# Fitting a nanobody to a STAS/SEC14 domain-containing protein

The target is a STAS/SEC14 domain-containing protein from Pseudomonadota.

Target sequence: MPIFLNAIQNPNSSLPVFLLDFSGEISQDAFDDWLIAMSDLLASEQSFALIYHSRTGLILPDNYRQIEAVWYKTHKESFFKYCKGLVRIVDDETQRQALDSPAFHKAWRVPYAVVLSLTEAKAWINTKIGAV

Starting nanobody, numbered sequentially along the chain: EVQLVESGGGLVQPGGSLRLSCAASGFTEGDLIFSWVRQAPGKGLEWVADILIDESDTYYVDSVKGRFTISRDNAKKSLYLQMNSLRAEDTAVYYCARYELDYVFYNYREHRGQGTLVTVSS

Predicted structure:
Amino acid sequence: MPIFLNAIQNPNSSLPVFLLDFSGEISQDAFDDWLIAMSDLLASEQSFALIYHSRTGLILPDNYRQIEAVWYKTHKESFFKYCKGLVRIVDDETQRQALDSPAFHKAWRVPYAVVLSLTEAKAWINTKIGAV
Amino acid sequence: EVQLVESGGGLVQPGGSLRLSCAASGFTEGDLIFSWVRQAPGKGLEWVADILIDESDTYYVDSVKGRFTISRDNAKKSLYLQMNSLRAEDTAVYYCARYELDYVFYNYREHRGQGTLVTVSS
């Protein structure tokens, strides 16, 4: 499954916003390509925001936690420095409420929101980033 | 395979107490969040309480704060919800849920039980 990074213009600023849309079973190659893309984004040393579209049926490679731990150790400081917001799009209100608890807000370690549409995601980012 | 089994529901009068249990099996280390959520008749799902496993932090929705207590027993791999001063508005099916977080994709896996019914009625 290819990974798409789509820059979305923010009306209040030029800060890049990238849309990530994953679904289905993610191959090892696609997982590795994602990590390379994120590493390159962080290496640019530019601030950004992410919109992640969580779809049902997403399956990650069996060993992804081991690979994640290595990547995270290397890149976490850069990620927390440059990622100014993370917005998750989910398919229904039940899922939105379940993922919007205070524990989730603390666990993700960047400004975080859960919304039902791309329109809402853009609006949240404009509010969060536009208030710099 | 992760399995979650809730128990302890039932019929109770207003002002009464119940203790819900959630027996967890098949999970690996690194569980980050356990939650209790509930669904009242004809309503959507409502988050009730969280416990962060690594930090032991607990959080509650305002409507239950001071009346409900979430806790865990790591040796028994069990999660609890002590519910005191129960009100008719607390009537719902209560589910425990476990979330495994993925910091690279900012993704998660949810494991949720079948639910246990709590009815608060005179």
């Amino acid at each position: 499954m290819p990974i798409f990074l789509n820059a979305i213009q923010n009306p209040n600023s030029s800060l890049p916003v990238f849309l990530l849309d994953f679904s289905g079973e993610i191959s090892q190659d696609a997982f590795d390509d994602w990590l390379i893309a994120m590493s390159d984004l962080l290496a640019s040393e530019q601030s950004f925001a992410l919109i992640y579209h969580s779809r049902t049926g997403l399956i990650l490679p069996d060993n992804y936690r081991q690979i994640e731990a290595v990547w995270y150790k290397t890149h976490k400081e850069s990620f927390f420095k440059y990622c100014k917001g993370l917005v998750r799009i989910v398919d229904d209100e039940t899922q939105r409420q379940a993922l919007d608890s205070p524990a989730f807000h603390k666990a993700w370690r960047v400004p975080y929101a859960v919304v039902l549409s791309l329109t809402e995601a853009k609006a949240w980012i404009n509010t969060k980033i536009g208030a710099v | 395979e992760v399995q979650l089994v809730e128990s302890g529901g039932g019929l109770v009068q207003p002002g009464g107490s119940l203790r819900l249990s959630c027996a967890a099996s098949g999970f690996t280390e690194g569980d980050l969040i356990f939650s209790w959520v509930r669904q009242a008749p004809g309503k959507g799902l409502e988050w009730v309480a969280d416990i962060l496993i690594d930090e032991s932090d607990t959080y509650y929705v305002d409507s239950v704060k001071g009346r409900f207590t979430i806790s865990r027993d790591n040796a028994k791999k069990s999660l609890y919800l002590q519910m005191n001063s129960l009100r008719a508005e607390d009537t719902a099916v209560y589910y425990c849920a476990r979330y495994e977080l993925d910091y690279v994709f900012y993704n998660y896996r949810e494991h949720r039980g079948q639910g246990t019914l709590v009815t608060v009625s005179s």

All structures and outcomes here come from comparing computer predictions, and none is measured.

## The CDR3 tip and CDR2

The binder's Phe105 rests against the target's Phe22, Phe31, Trp34 and Leu60. If we change Phe105 to Trp, what happens to binding?

Predicted binding stays put, so the starting design remains the running best. On the target, tryptophan trades Phe22 for Ile3 and adds hydrogen bonds to Tyr52 and Glu68, apparently without net benefit.

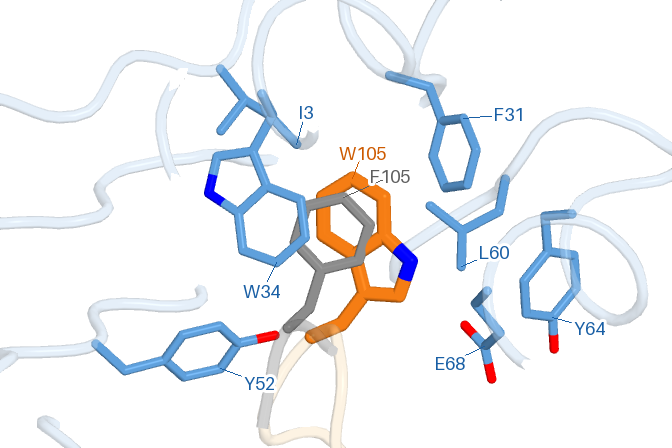
Phe105 to Trp, with the old side chain gray, the new one orange, and target residues including Phe31, Trp34 and Glu68 blue. Only one of the repeated predictions is pictured each time, with dashes for its possible hydrogen bonds; the discussion ignores those that don't recur across predictions.

The binder's Glu100 forms a salt bridge with target Arg65, while Tyr106 touches target Phe79, Leu86 and Trp108. With Glu100 to Tyr and Tyr106 to Ile, is binding stronger or weaker?

Neither: the prediction is about equal, and the running best stands. Tyr100 lies against target Arg65, Ile106 keeps only Trp108, and binder Tyr59 gains target Lys106. Gains and losses may cancel.

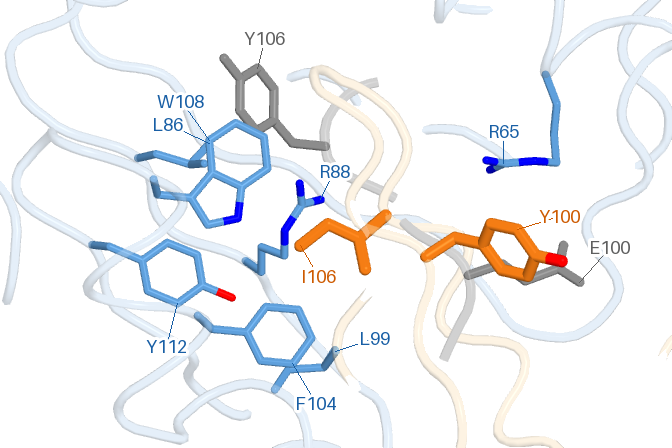
Glu100 to Tyr and Tyr106 to Ile, with target Arg65, Leu86 and Trp108.

The binder's Asp57 pairs with target Lys106, and Tyr106 sits against target Phe79, Leu86 and Trp108. Say we change Asp57 to Glu and Tyr106 to Trp: gain, loss or no real change?

A predicted gain, and both replacements enter the running best. Glu57 keeps the salt bridge, while Trp106 adds target Leu50. The larger ring may fill this hydrophobic pocket better, though either replacement could contribute.

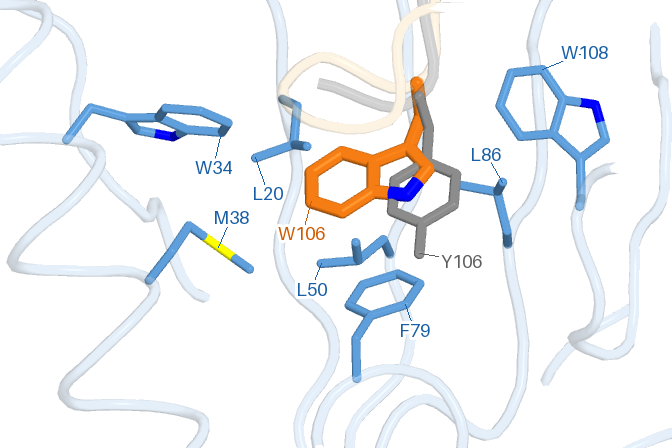
Tyr106 to Trp, with target Leu50, Phe79, Leu86 and Trp108.

The binder's Trp106 now occupies that pocket, and Tyr59 covers target Pro102 and Ala103. What happens if we change Tyr59 to Asp and Trp106 to Ile?

Predicted binding decreases sharply, and the variant is dropped. No reliable bound structure emerges, so contacts cannot explain the loss. Ile106 is tolerated in the earlier pairing, which cautions against blaming it alone.

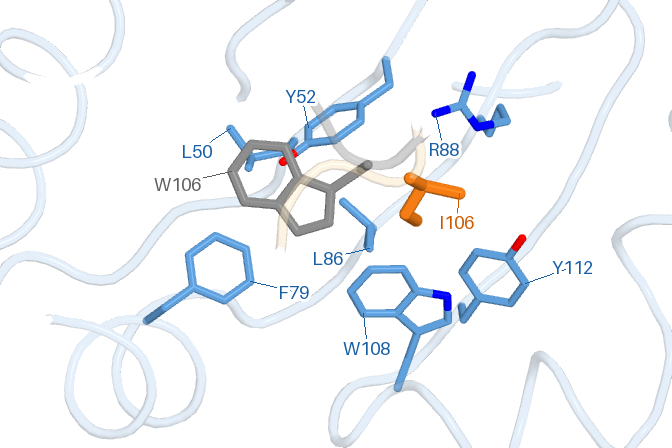
Trp106 to Ile, with target Leu50, Phe79, Leu86 and Trp108.

## CDR3 around the target's Glu68 and nearby pockets

The binder's Asp102 sits near another negative charge, the target's Glu68. Does Asp102 to Ile make binding stronger or weaker?

Weaker, by prediction, so aspartate stays. The variant cannot be placed on the target with confidence, leaving the cause open. Removing an apparent repulsion is evidently no guarantee of improvement.

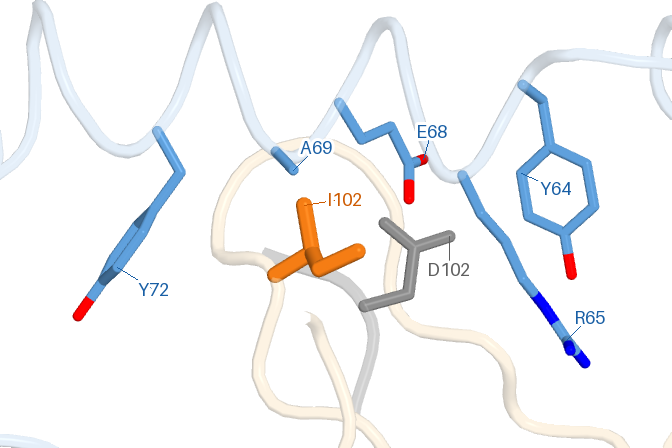
Asp102 to Ile, with target Tyr64, Arg65 and Glu68.

The binder's Tyr103 touches target Tyr72 and Trp108 and hydrogen-bonds to Glu68 and the backbone of Ala107. Say we change Tyr103 to Leu: gain, loss or no real change?

A large predicted loss, and tyrosine stays. There is no trustworthy complex to inspect, but leucine's side chain cannot donate a hydrogen bond to target Ala107, which may matter.

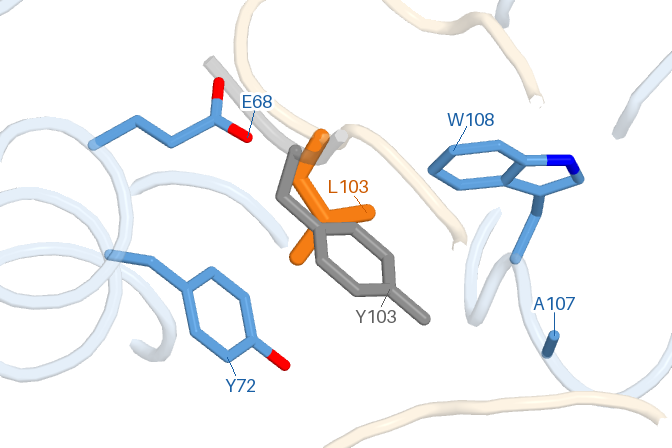
Tyr103 to Leu, with target Glu68, Tyr72, Ala107 and Trp108.

The binder's Tyr59 meets target Pro102 and Ala103, while Phe105 nestles among target Ile3, Phe22, Phe31, Trp34 and Leu60. What follows from Tyr59 to Ile together with Phe105 to Val?

Modelled binding decreases, and neither is kept. Ile59 holds the same partners and binder Arg109 gains a hydrogen bond to target Tyr64, but Val105 loses target Ile3 and Trp34. Valine may be too short, although its effect is not isolated.

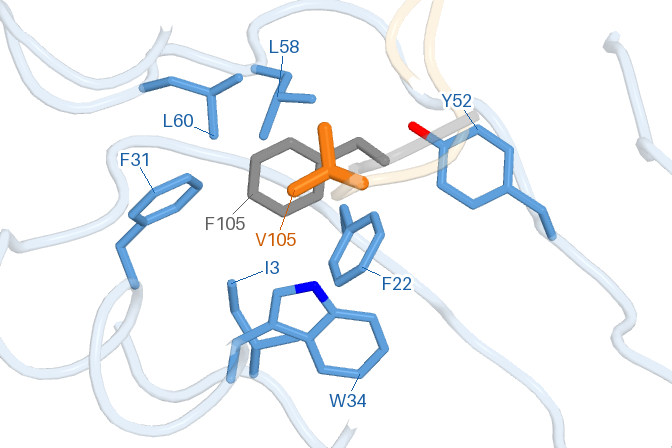
Phe105 to Val, with target Ile3, Phe22, Phe31 and Trp34.

Return to the binder's Asp102, still close to target Glu68. Is binding stronger or weaker with Asp102 to Tyr?

It is predicted to be weaker, so the running best holds. Tyrosine only grazes target Arg65, Glu68 and Ala69, and the binder shifts. Its Tyr103 loses a backbone hydrogen bond to target Glu68, and its Val104 leaves target Phe31 and Leu35. The bulky ring probably unsettles its neighbours.

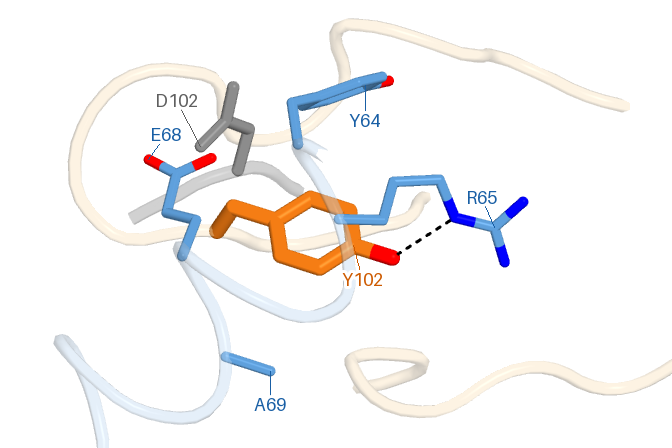
Asp102 to Tyr, with target Arg65, Glu68 and Ala69.

The binder's Trp106 presses against target Leu50, Phe79, Leu86 and Trp108. Does Trp106 to Leu bring a gain, a loss or no real change?

A computed loss, and tryptophan stays. Leucine retains those partners and even adds target Tyr52, so the contacts do not explain the result. Perhaps a broad ring fits the space more snugly.

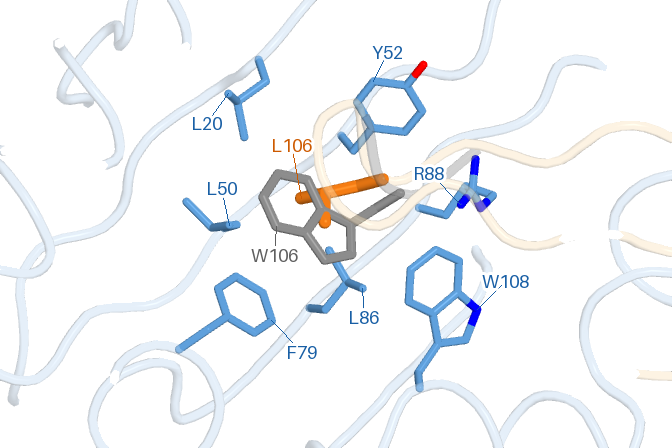
Trp106 to Leu, with target Leu50, Tyr52, Phe79 and Trp108.

The binder's Tyr103 still lies against target Tyr72 and Trp108, hydrogen-bonding to Glu68 and Ala107. What happens if we change Tyr103 to Arg?

Predicted binding increases, and Arg103 joins the running best. It keeps both hydrogen bonds and lies along target Glu68 and Tyr72, though it loses Trp108 and approaches the target's positive Arg109. A long hydrogen-bond donor may suit this site, especially with acidic Glu68 nearby.

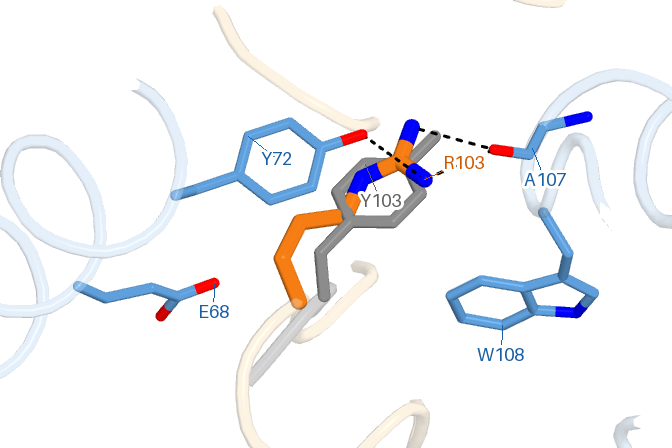
Tyr103 to Arg, with target Glu68, Tyr72 and Ala107.

While the binder's Arg103 holds those contacts, its Glu55 forms a salt bridge with target Arg109. With Glu55 to Tyr and Arg103 to Leu, is binding stronger or weaker?

Much weaker in the prediction, and both are discarded. Tyr55 finds no lasting partner. Leu103 touches target Tyr72 and Trp108 without either hydrogen bond, and binder Val104 loses target Phe31 and Leu35. This echoes the earlier leucine at 103, though the missing salt bridge may also count.

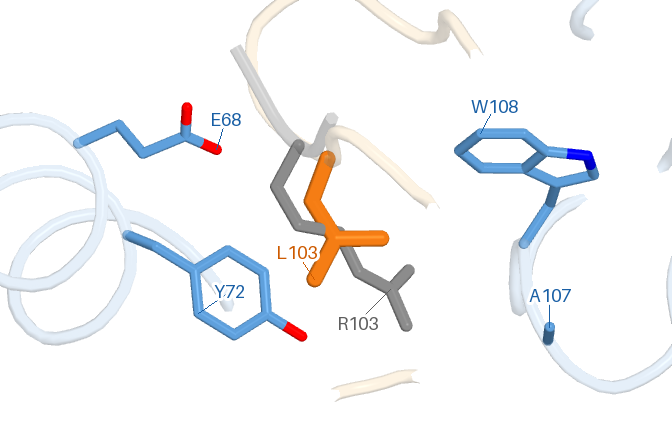
Arg103 to Leu, with target Glu68, Tyr72, Ala107 and Trp108.

## The hydrophobic centre and its rim

The binder's Phe105 contacts target Ile3, Phe22, Phe31, Trp34 and Leu60, while the binder's Arg109 just brushes target Tyr64. Say we change Phe105 to Leu and Arg109 to Lys: gain, loss or no real change?

A predicted gain, and both are carried forward. Leu105 keeps target Phe22, Trp34 and Leu60, Lys109 remains marginal, and binder Asn107 loses a hydrogen bond to target Arg88. These contacts neither explain the gain nor show which replacement supplies it.

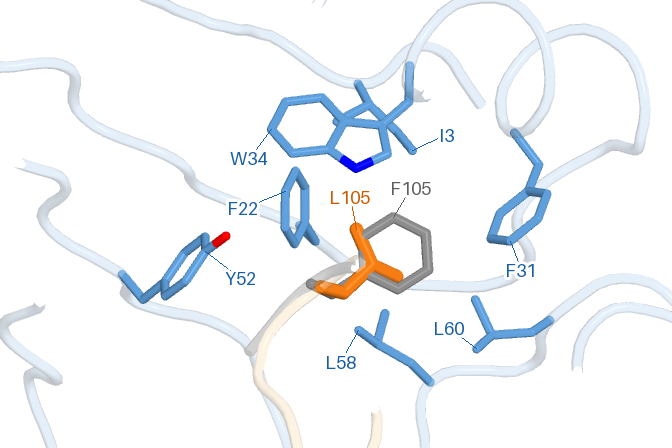
Phe105 to Leu, with target Phe22, Phe31, Trp34 and Leu60.

The binder's Glu57 makes a salt bridge with target Lys106. What happens when we change Glu57 to Ser?

Computed binding holds about steady, and the running best keeps glutamate. Serine makes no consistent contact, suggesting that the bridge contributes little, as is common for charge pairs exposed to water.

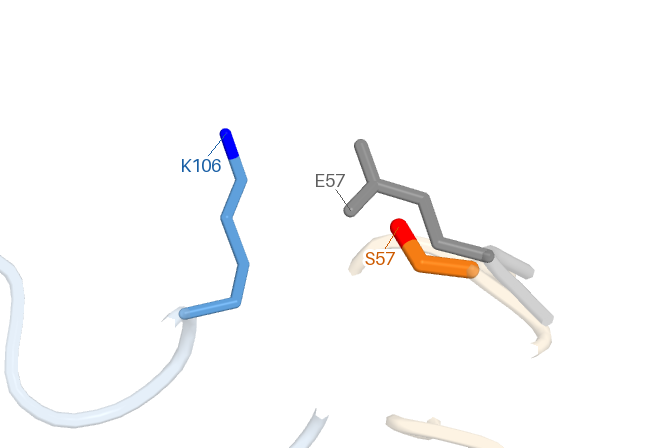
Glu57 to Ser, with target Lys106.

The binder's Tyr108 leans on target Arg88 and Leu99. Does Tyr108 to Arg leave binding stronger or weaker?

Far weaker, as modelled, so tyrosine stays. No dependable binding arrangement is found. A plausible reason is that arginine brings positive charge beside target Arg88 while removing a flat packing surface.

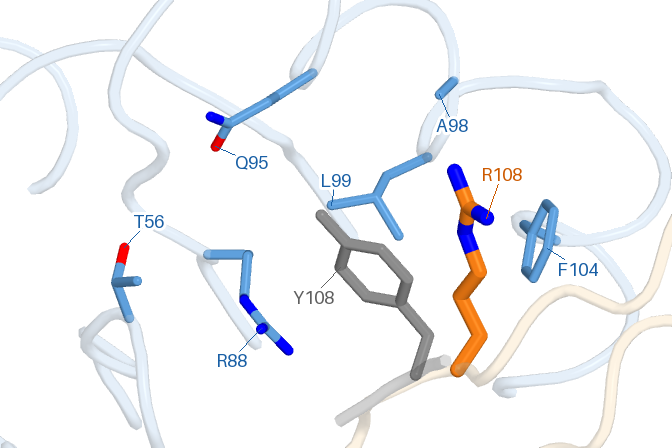
Tyr108 to Arg, with target Arg88, Gln95 and Leu99.

The binder's Asp102 remains beside the like-charged target Glu68. Say we change Asp102 to Glu: gain, loss or no real change?

A predicted gain, giving a new running best. Glu102 reaches target Leu60 and Tyr64, while binder Leu105 exchanges Leu60 for target Ile3 and Leu20. Since isoleucine and tyrosine both fare worse than aspartate, the site may prefer a flexible acid, with the extra length easing repulsion.

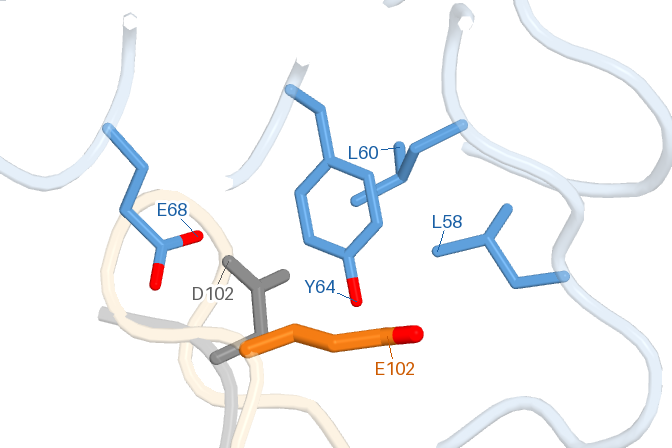
Asp102 to Glu, with target Leu60, Tyr64 and Glu68.

The binder's Trp106 now touches target Leu20, Trp34, Leu50, Tyr52, Phe79, Leu86 and Trp108, and its Tyr108 still meets target Arg88 and Leu99. What happens with Trp106 to Ile and Tyr108 to Met?

Predicted binding falls steeply, and neither is kept. Met108 retains its partners and adds target Phe104, but the binder shifts. Ile106 moves toward target Phe22 and Phe31, Leu105 picks up target Phe79, and Arg103 loses hydrogen bonds to target Tyr72 and Ala107. The two aromatic side chains may together hold the loop in register.

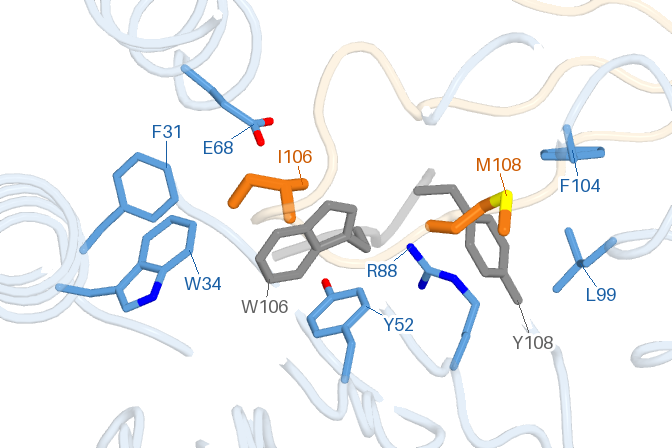
Trp106 to Ile and Tyr108 to Met, with the old binder overlaid on the new pose beside target Phe31, Trp34, Arg88 and Leu99.

## The whole interface

The best design overall carries Asp57 to Glu, Asp102 to Glu, Tyr103 to Arg, Phe105 to Leu, Tyr106 to Trp and Arg109 to Lys. It is predicted to bind far better than the start, with a confidently modelled interface.

Final sequence: EVQLVESGGGLVQPGGSLRLSCAASGFTEGDLIFSWVRQAPGKGLEWVADILIDESETYYVDSVKGRFTISRDNAKKSLYLQMNSLRAEDTAVYYCARYELERVLWNYKEHRGQGTLVTVSS

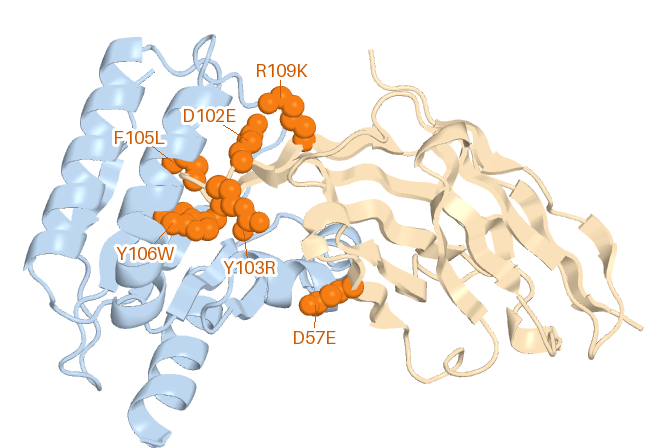
The final complex, with the target pale blue, the binder pale orange and side chains that differ from the start as orange spheres.

The predictions favor an interface carried by the binder's CDR3. Position 106 suits a large aromatic, with tryptophan filling the pocket around target Leu50, Phe79 and Trp108. Position 105 accepts a hydrophobic side chain of leucine's size or larger, and 108 suits tyrosine against target Arg88 and Leu99. Beside them, the predictions prefer glutamate at 102 and a long hydrogen-bond donor at 103, particularly arginine. The salt bridge from binder position 57 appears dispensable.

In the binder, the predictions argue against isoleucine or tyrosine at 102, leucine at 103 or 106, and arginine at 108. Valine at 105, isoleucine at 106, methionine at 108, and replacements of Glu55 or Tyr59 also call for caution, though their losses appear only in combination with another change.